# Editing an antibody Fv against a YdhR family protein

The binder covered a patch of a YdhR family protein from Actinomycetota where a loop near the N-terminus lies beside a short, charged helix and the proline-rich loop that follows it. All structures and outcomes described here were predicted by computation, and none was checked by experiment.

Target sequence: MRAVIVWWDLDDSGQTIASLREFLRDEAVDRFAKVPGLRLKVWISDERANRWGAVLLWESAEAAATPVPARAAELIGYPPAHKYTFDVEATTEGDYDIAQLARLGLAFTVPSD

Starting Fv: VH: QVQLQESGPGLVKPSETLSLTCTVSGFPVSLYNLHWVRQAPGKGLEWLGVIFPGGKTKYNTPFTSRLTISVDTSKNQFSLKLSSVTAADTAVYYCARGNEDLTFHWGQGTLVTVSS VL: EIVLTQSPDFQSVTPKEKVTITCRASQSVGIYVHWYQQKPDQSPKLLIKHASTLESGIPSRFSGSGSGTDFTLTINSLEAEDAATYYCQQVRKLPLTFGQGTKLEIK

Predicted complex (target, then binder):
Amino acid sequence: MRAVIVWWDLDDSGQTIASLREFLRDEAVDRFAKVPGLRLKVWISDERANRWGAVLLWESAEAAATPVPARAAELIGYPPAHKYTFDVEATTEGDYDIAQLARLGLAFTVPSD
Amino acid sequence: QVQLQESGPGLVKPSETLSLTCTVSGFPVSLYNLHWVRQAPGKGLEWLGVIFPGGKTKYNTPFTSRLTISVDTSKNQFSLKLSSVTAADTAVYYCARGNEDLTFHWGQGTLVTVSS
Amino acid sequence: EIVLTQSPDFQSVTPKEKVTITCRASQSVGIYVHWYQQKPDQSPKLLIKHASTLESGIPSRFSGSGSGTDFTLTINSLEAEDAATYYCQQVRKLPLTFGQGTKLEIK
Repeated sequence: MRAVIVWWDLDDSGQTIASLREFLRDEAVDRFAKVPGLRLKVWISDERANRWGAVLLWESAEAAATPVPARAAELIGYPPAHKYTFDVEATTEGDYDIAQLARLGLAFTVPSD
Repeated sequence: QVQLQESGPGLVKPSETLSLTCTVSGFPVSLYNLHWVRQAPGKGLEWLGVIFPGGKTKYNTPFTSRLTISVDTSKNQFSLKLSSVTAADTAVYYCARGNEDLTFHWGQGTLVTVSS
Repeated sequence: EIVLTQSPDFQSVTPKEKVTITCRASQSVGIYVHWYQQKPDQSPKLLIKHASTLESGIPSRFSGSGSGTDFTLTINSLEAEDAATYYCQQVRKLPLTFGQGTKLEIK
């Protein structure tokens, strides 16, 4: 299992954290739910640093090498400034069904079933 | 099918404004990064600028004072205006759409000649 | 601004020979280089994306390699239809920039 942490510095982009949050709400979450070998994707931001990014958990190094939808890179206009790849030593899911992780965050502040 | 087509006057007088329109089909202009690139006769390719979804722009440094890129979502078009042109602005002008892999989908190009 | 310098500017080549074109970036661009082919009166045509990935529909005689600052386009067995001008492009940072071009002619 591989972990990837990736982010952009948005200073040179026409995109903002707010506009990328709308992109999440409208299309991105559903697109990544269909990626083979992707166990989890967490979208992250930092308004003070003007950063947008993600943490991805992949089943294998082979799955992590597979081309994925790069819609964020397209919208931002350049590739991520930082990308770090790690081996996953262990995970714990707690007492949750993990379904709560797919619907948390600023893009999903409205009620859903 | 994605298509881009440049249109506008082929001849522009010095000191006037060069104005081009890119008419697109197969995608909505509001959802993509949209670029202009030019190529002077016998010369290489020069990136002019981009307009992002939401309307913000970034221009190549030499053009920041003269270049305007804009979008008309109702016509599914985007435009280039380059003010105060000289003979050095004679070129083939290409519009292009940014793709997910950061490649371009290019228009066909249109020659604009700046001459008295 | 990231400057891309191609070599050679011009090459006259015999069919069936191997052709190598280089592109050097003034600072690291990772793998974020594309290669284009342009024939007279045509738009640039994408050959290679991300340094080494062959675009769909492009003949396998084309290949790309490199990362960081040094990149190579290779045509393994040149065909007459490959006479064109070739450009590298970096997409690592704005402003986007192109190499000055390499013109290939058939002997």

Binder residues carry the prefix H: (heavy chain) or L: (light chain), and target residues have none. Numbering runs sequentially along each chain. Each round edited the best design so far, called the baseline, and its edits were carried forward only if predicted binding improved.

## Round 1: H:N99D and L:T53Y

H:N99, in CDR-H3, only grazed E74, and L:T53, in CDR-L2, made no lasting target contact. When edited by H:N99D and L:T53Y, the binder was predicted to bind much less strongly. No reliable binding geometry emerged. The new carboxylate may have been repelled by E74, although either edit could have been responsible.

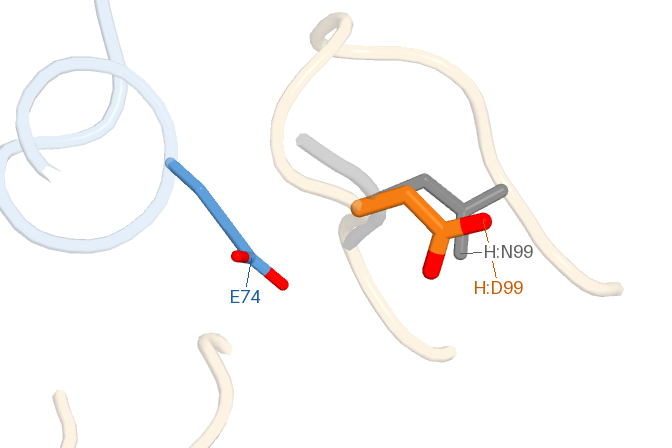
H:N99D overlaid on the baseline pose near E74, with the old side chain gray, the new one orange and the target blue. Throughout, dashed lines are the polar contacts of just the one model drawn; some don't hold up in repeat predictions, and the text doesn't count them.

## Round 2: H:E100L and H:L102Y

In CDR-H3, H:E100 formed a salt bridge with target R31 and lay against R71 and the like-charged E74, while H:L102 rested on Y78 and P79. Following H:E100L and H:L102Y, predicted affinity decreased. The variant could not be placed with confidence. Leucine cannot form a salt bridge, a plausible cost, but the larger tyrosine may also have fitted poorly.

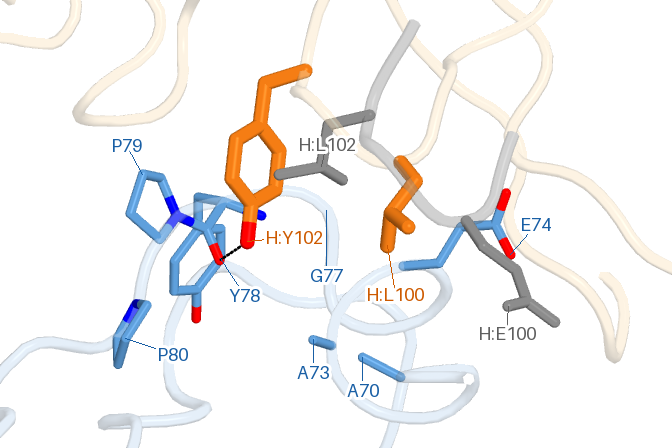
H:E100L and H:L102Y with A70, E74, Y78 and P79.

## Round 3: H:P53A and L:L94Y

H:P53, in CDR-H2, hydrogen-bonded to Q15 through its backbone, and L:L94, in CDR-L3, leaned on Y78. In predicted binding, the variant with H:P53A and L:L94Y was severely impaired. Its position on the target was uncertain, so contacts could not show which edit mattered.

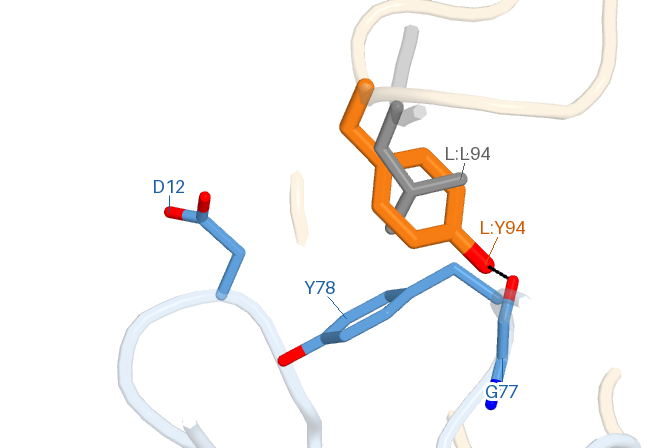
L:L94Y with D12, G77 and Y78.

## Round 4: L:L94F

L:L94F alone replaced the leucine against Y78 with an aromatic residue. Relative to the baseline, it was expected to bind far worse. No dependable complex was obtained. Together with round 3, this suggested that the starting interface did not readily accommodate a ring here.

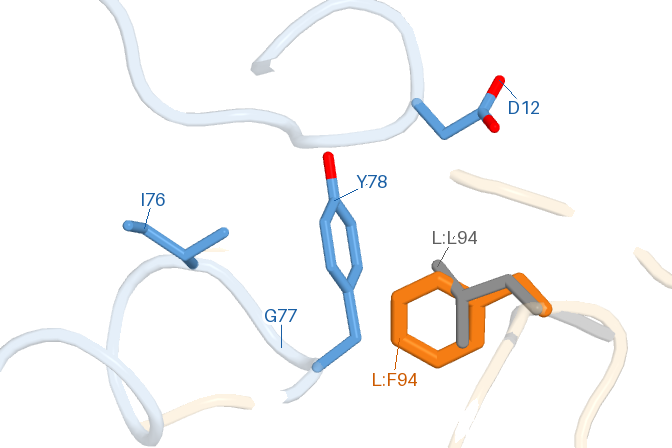
L:L94F overlaid on the baseline pose, with D12, I76, G77 and Y78.

## Round 5: H:L31R and L:G30D

H:L31, in CDR-H1, used its backbone to hydrogen-bond to R71, whereas L:G30, in CDR-L1, had no persistent partner. For H:L31R with L:G30D, the prediction was better binding, and the pair entered the baseline.

H:R31 kept the backbone bond and added a salt bridge with E27, while H:N33 gained a hydrogen bond to the backbone of L75. Reaching the acidic E27 probably outweighed placing a positive charge near R71. L:D30 made no steady contact, although an indirect contribution could not be excluded.

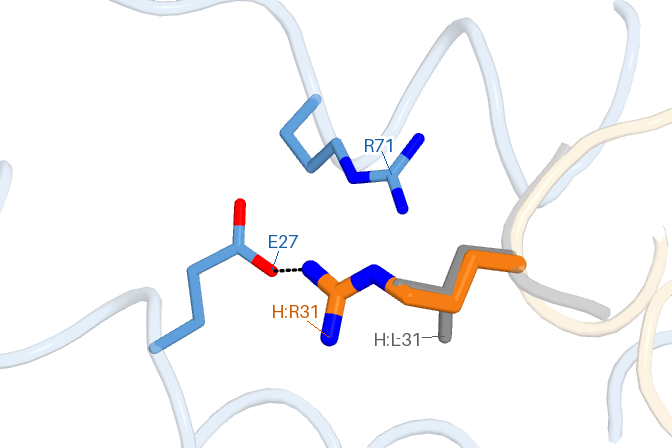
H:L31R with E27 and R71.

## Round 6: H:L102F and L:Y32G

H:L102 lay against Y78 and P79, and L:Y32, in CDR-L1, also covered P79. Once edited by H:L102F and L:Y32G, the binder was predicted to hold the target much less strongly.

The phenylalanine additionally reached A73 and G77, but the glycine lost touch with P79. H:E100 lost its salt bridge and its packing against R71, and H:N33 its bond to L75. Adding one ring and removing another may have shifted the interface at the expense of these polar interactions.

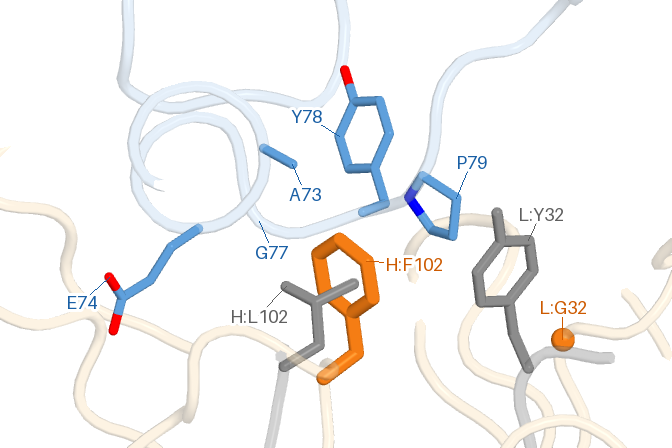
H:L102F and L:Y32G with A73, G77, Y78 and P79.

## Round 7: H:L102D

H:L102D exchanged the leucine on Y78 and P79 for an acid of similar shape. Computed affinity fell sharply from the baseline. No convincing pose was found, probably because this largely nonpolar surface could not repay the cost of stripping water from a carboxylate.

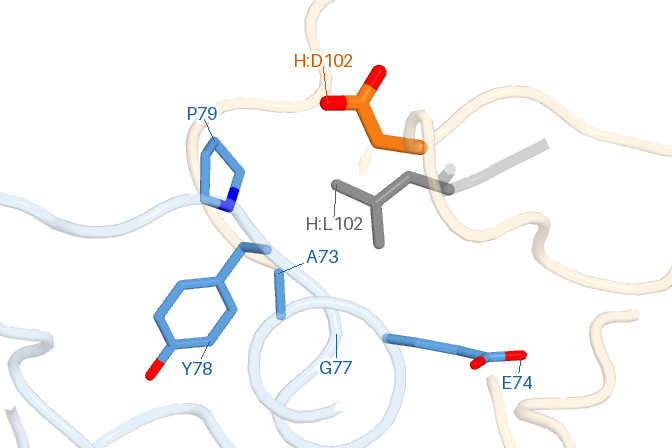
H:L102D with E74, Y78 and P79.

## Round 8: H:G98K and H:E100D

H:G98, in CDR-H3, merely brushed E74, while H:E100 bridged to target R31 and contacted A70 and R71. Modelled binding was impaired in the variant with H:G98K and H:E100D.

The lysine hydrogen-bonded to the backbone of G77. The aspartate lay against E74 and bonded to it through its own backbone, but the salt bridge was gone. Being one methylene shorter than glutamate, it may have fallen short of target R31.

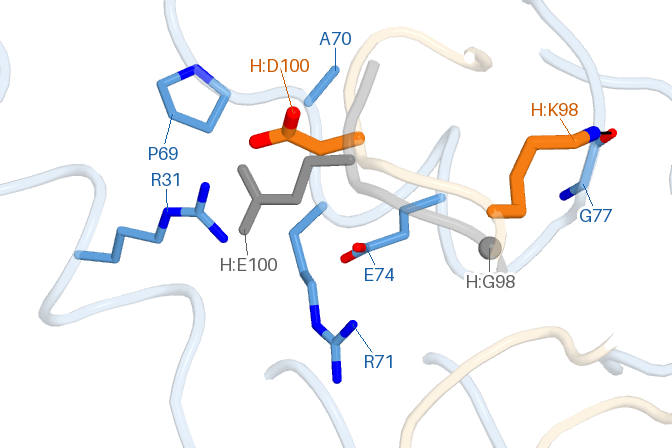
H:G98K and H:E100D with target R31, R71, E74 and G77.

## Round 9: L:R92M

In this baseline, L:R92 of CDR-L3 only skimmed the stretch from Y78 to A81. Relative to the baseline, L:R92M was expected to bind about the same, and it was not kept. Methionine touched that stretch just as lightly, suggesting that the positive charge had contributed little.

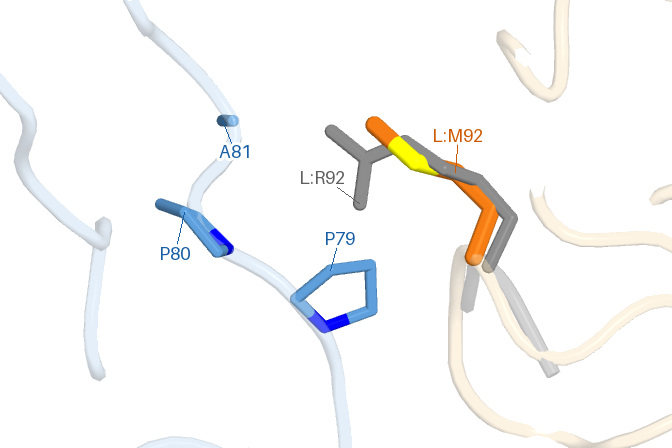
L:R92M with P79, P80 and A81.

## Round 10: L:R92W and L:L94F

L:R92W replaced the same loosely engaged arginine, and L:L94F the leucine on Y78. The computed result was better binding, and both edits joined the baseline.

The tryptophan settled against P79, and the phenylalanine against G77 and Y78. H:K58 gained a salt bridge with D12, and H:L102 reached G77. Aromatic faces pair well with proline rings, so the tryptophan may have positioned CDR-L3 to accept the phenylalanine that fared badly in round 4. The round 5 edits were also present now, however, so the cause was not isolated.

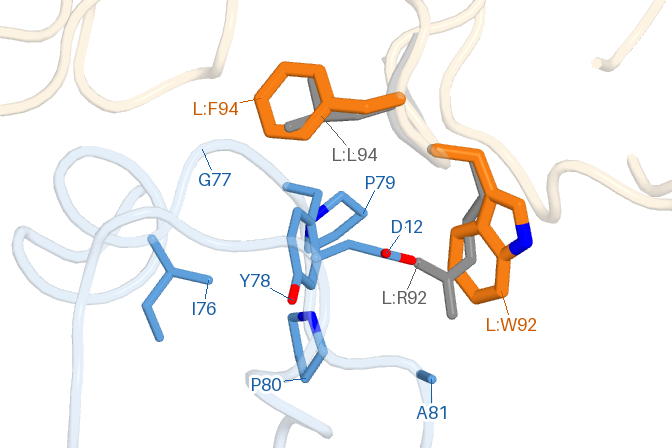
L:R92W and L:L94F with D12, G77, Y78 and P79.

## Round 11: H:R31P and H:F52L

H:R31 paired with E27 and bonded to R71, while H:F52, in CDR-H2, covered S13 and G14. When edited by H:R31P and H:F52L, the binder was predicted to bind far less strongly. Its placement was unreliable. Proline removes the charge and restricts the backbone, and leucine lacks a flat ring, so either edit could have contributed.

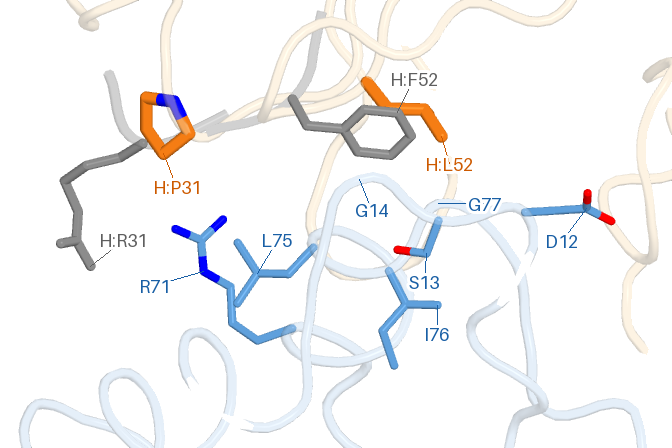
H:R31P and H:F52L with S13, G14 and R71.

## Round 12: H:F52V and L:V91T

H:F52 lay across S13 and G14, and L:V91, in CDR-L3, lightly touched Y78 and P79. Following H:F52V and L:V91T, predicted affinity decreased greatly.

H:V52 retained G14 but lost S13, and the threonine remained peripheral. H:P53 gained contact with L75, while H:L102 left G77. Valine was probably too small to cover the target loop.

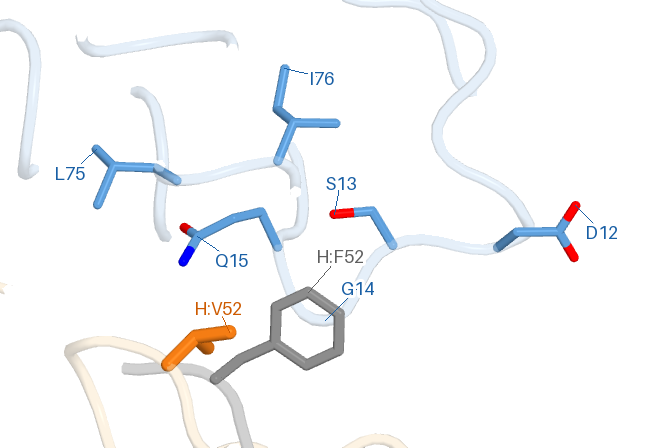
H:F52V with S13, G14, Q15 and L75.

## Round 13: H:F52V and L:V91M

H:F52V again replaced the ring on S13 and G14, now with L:V91M at the fringe of Y78 and P79. In modelled binding, this variant was severely impaired. The methionine hardly engaged the target, and the S13 contact was again lost. Similar losses with different partner edits pointed to H:F52V as the likely cause.

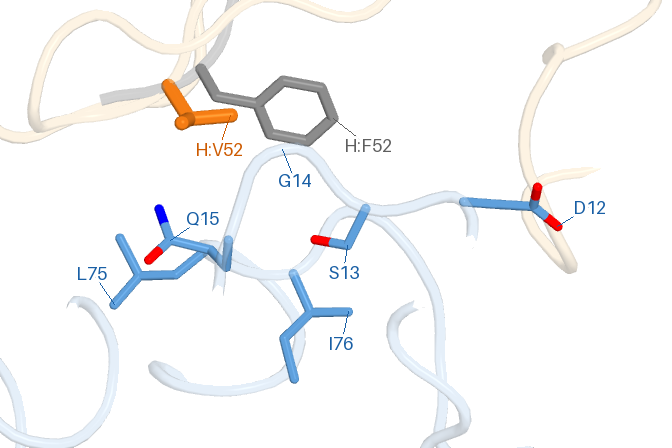
H:F52V with D12, S13, G14 and I76.

## Round 14: H:F52R and L:Y32F

H:F52R substituted a long, charged side chain for the ring on S13 and G14, and L:Y32F removed the hydroxyl from the tyrosine on P79. Against the baseline, the pair was expected to bind far worse. No trustworthy pose resulted. The arginine was the more drastic change and the likelier cause, though the hydroxyl was never tested alone.

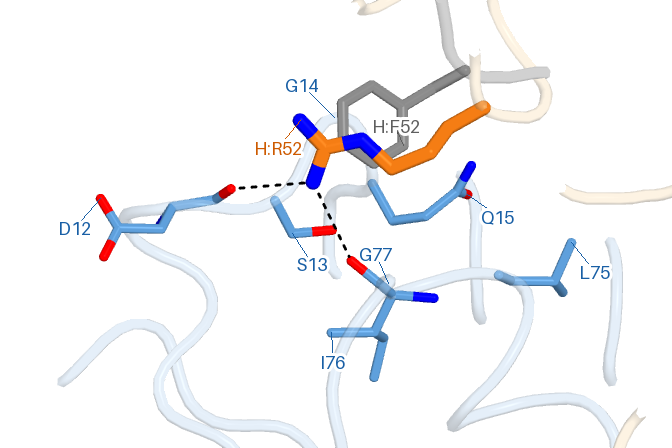
H:F52R with D12, S13, G14 and Q15.

## Round 15: H:P53L and H:L102R

H:P53 bonded to Q15 and, in this baseline, touched F23, while H:L102 spanned G77, Y78 and P79. For H:P53L with H:L102R, the prediction was weaker binding.

H:L53 kept the backbone bond but traded F23 for L75. The arginine extended to A73 and E74, while H:Y32 and H:E100 both lost their packing against E74. It may have displaced these neighbours, so that its wider reach brought no benefit.

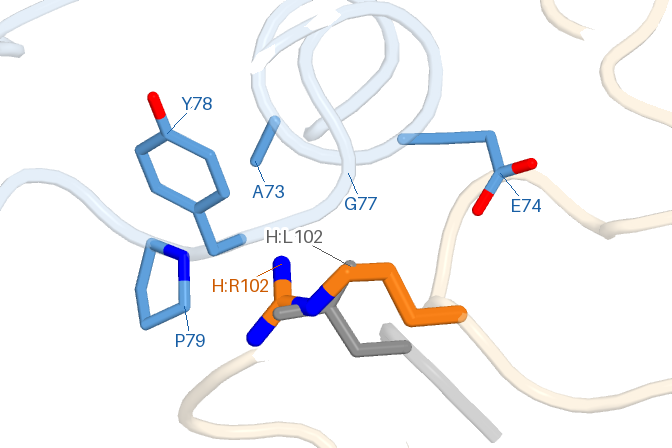
H:L102R with A73, E74, Y78 and P79.

## Round 16: H:P53A

H:P53A alone replaced the proline that contacted Q15 and F23. With this edit, the binder was predicted to bind more strongly, and it became the baseline.

Alanine preserved the backbone bond to Q15, and H:N33 gained packing against L75, although the F23 contact and the salt bridge from H:K58 to D12 disappeared. A smaller, less constrained residue may have let the neighbouring loops settle better. In hindsight, L:L94Y was the likelier liability in round 3.

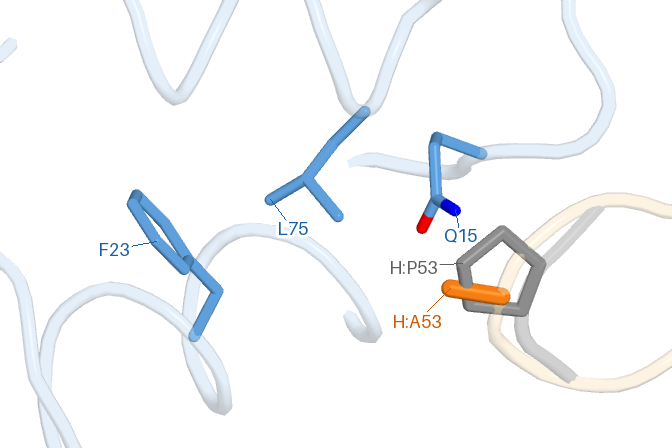
H:P53A with Q15, F23 and L75.

## Round 17: L:W92F

L:W92 now rested on both P79 and A81. Following L:W92F, predicted affinity was roughly maintained, and the baseline kept its tryptophan. Phenylalanine held P79 but not A81, suggesting that a smaller ring was sufficient.

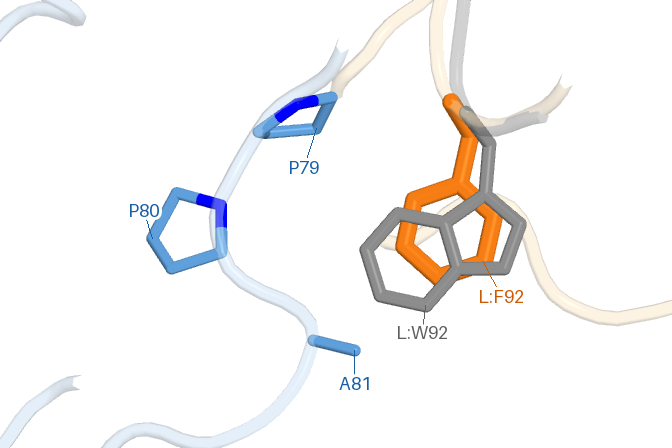
L:W92F with P79, P80 and A81.

## The resulting design and the target's preferences

The best design was that of round 16, carrying H:L31R, H:P53A, L:G30D, L:R92W and L:L94F. It was predicted to bind far better than the starting Fv, with a confidently modelled interface.

Final Fv: VH: QVQLQESGPGLVKPSETLSLTCTVSGFPVSRYNLHWVRQAPGKGLEWLGVIFAGGKTKYNTPFTSRLTISVDTSKNQFSLKLSSVTAADTAVYYCARGNEDLTFHWGQGTLVTVSS VL: EIVLTQSPDFQSVTPKEKVTITCRASQSVDIYVHWYQQKPDQSPKLLIKHASTLESGIPSRFSGSGSGTDFTLTINSLEAEDAATYYCQQVWKFPLTFGQGTKLEIK

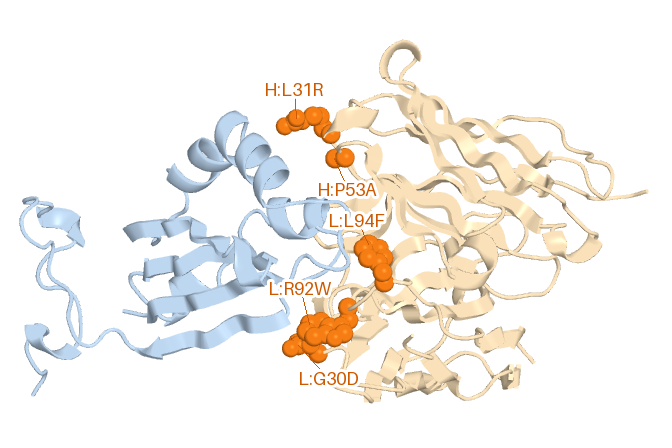
The final complex, with the target pale blue, the binder pale orange and the side chains that differ from the start as orange spheres.

Along the target's helices, the predictions favored long, complementary charged side chains: H:R31 facing E27, and H:E100 facing target R31. The unedited H:Y32 lay against E74, and H:N33 hydrogen-bonded to the backbone of E74 and L75.

Over G77, Y78 and P79, they favored nonpolar coverage from H:L102, L:Y32 and either tryptophan or phenylalanine at L:92. L:F94 was favorable only in designs that also had a ring at L:92. At the N-terminal loop, the preferred arrangement was the flat ring of H:F52 on S13 and G14, beside a small H:A53 whose backbone bonded to Q15.

The predictions disfavored charge or extra bulk at H:102, replacement of H:F52 or H:E100, loss of the L:Y32 ring, and an acid at H:99 near E74. Of these, only aspartate at H:102 was tested alone, so the other cautions remained inferences from paired edits.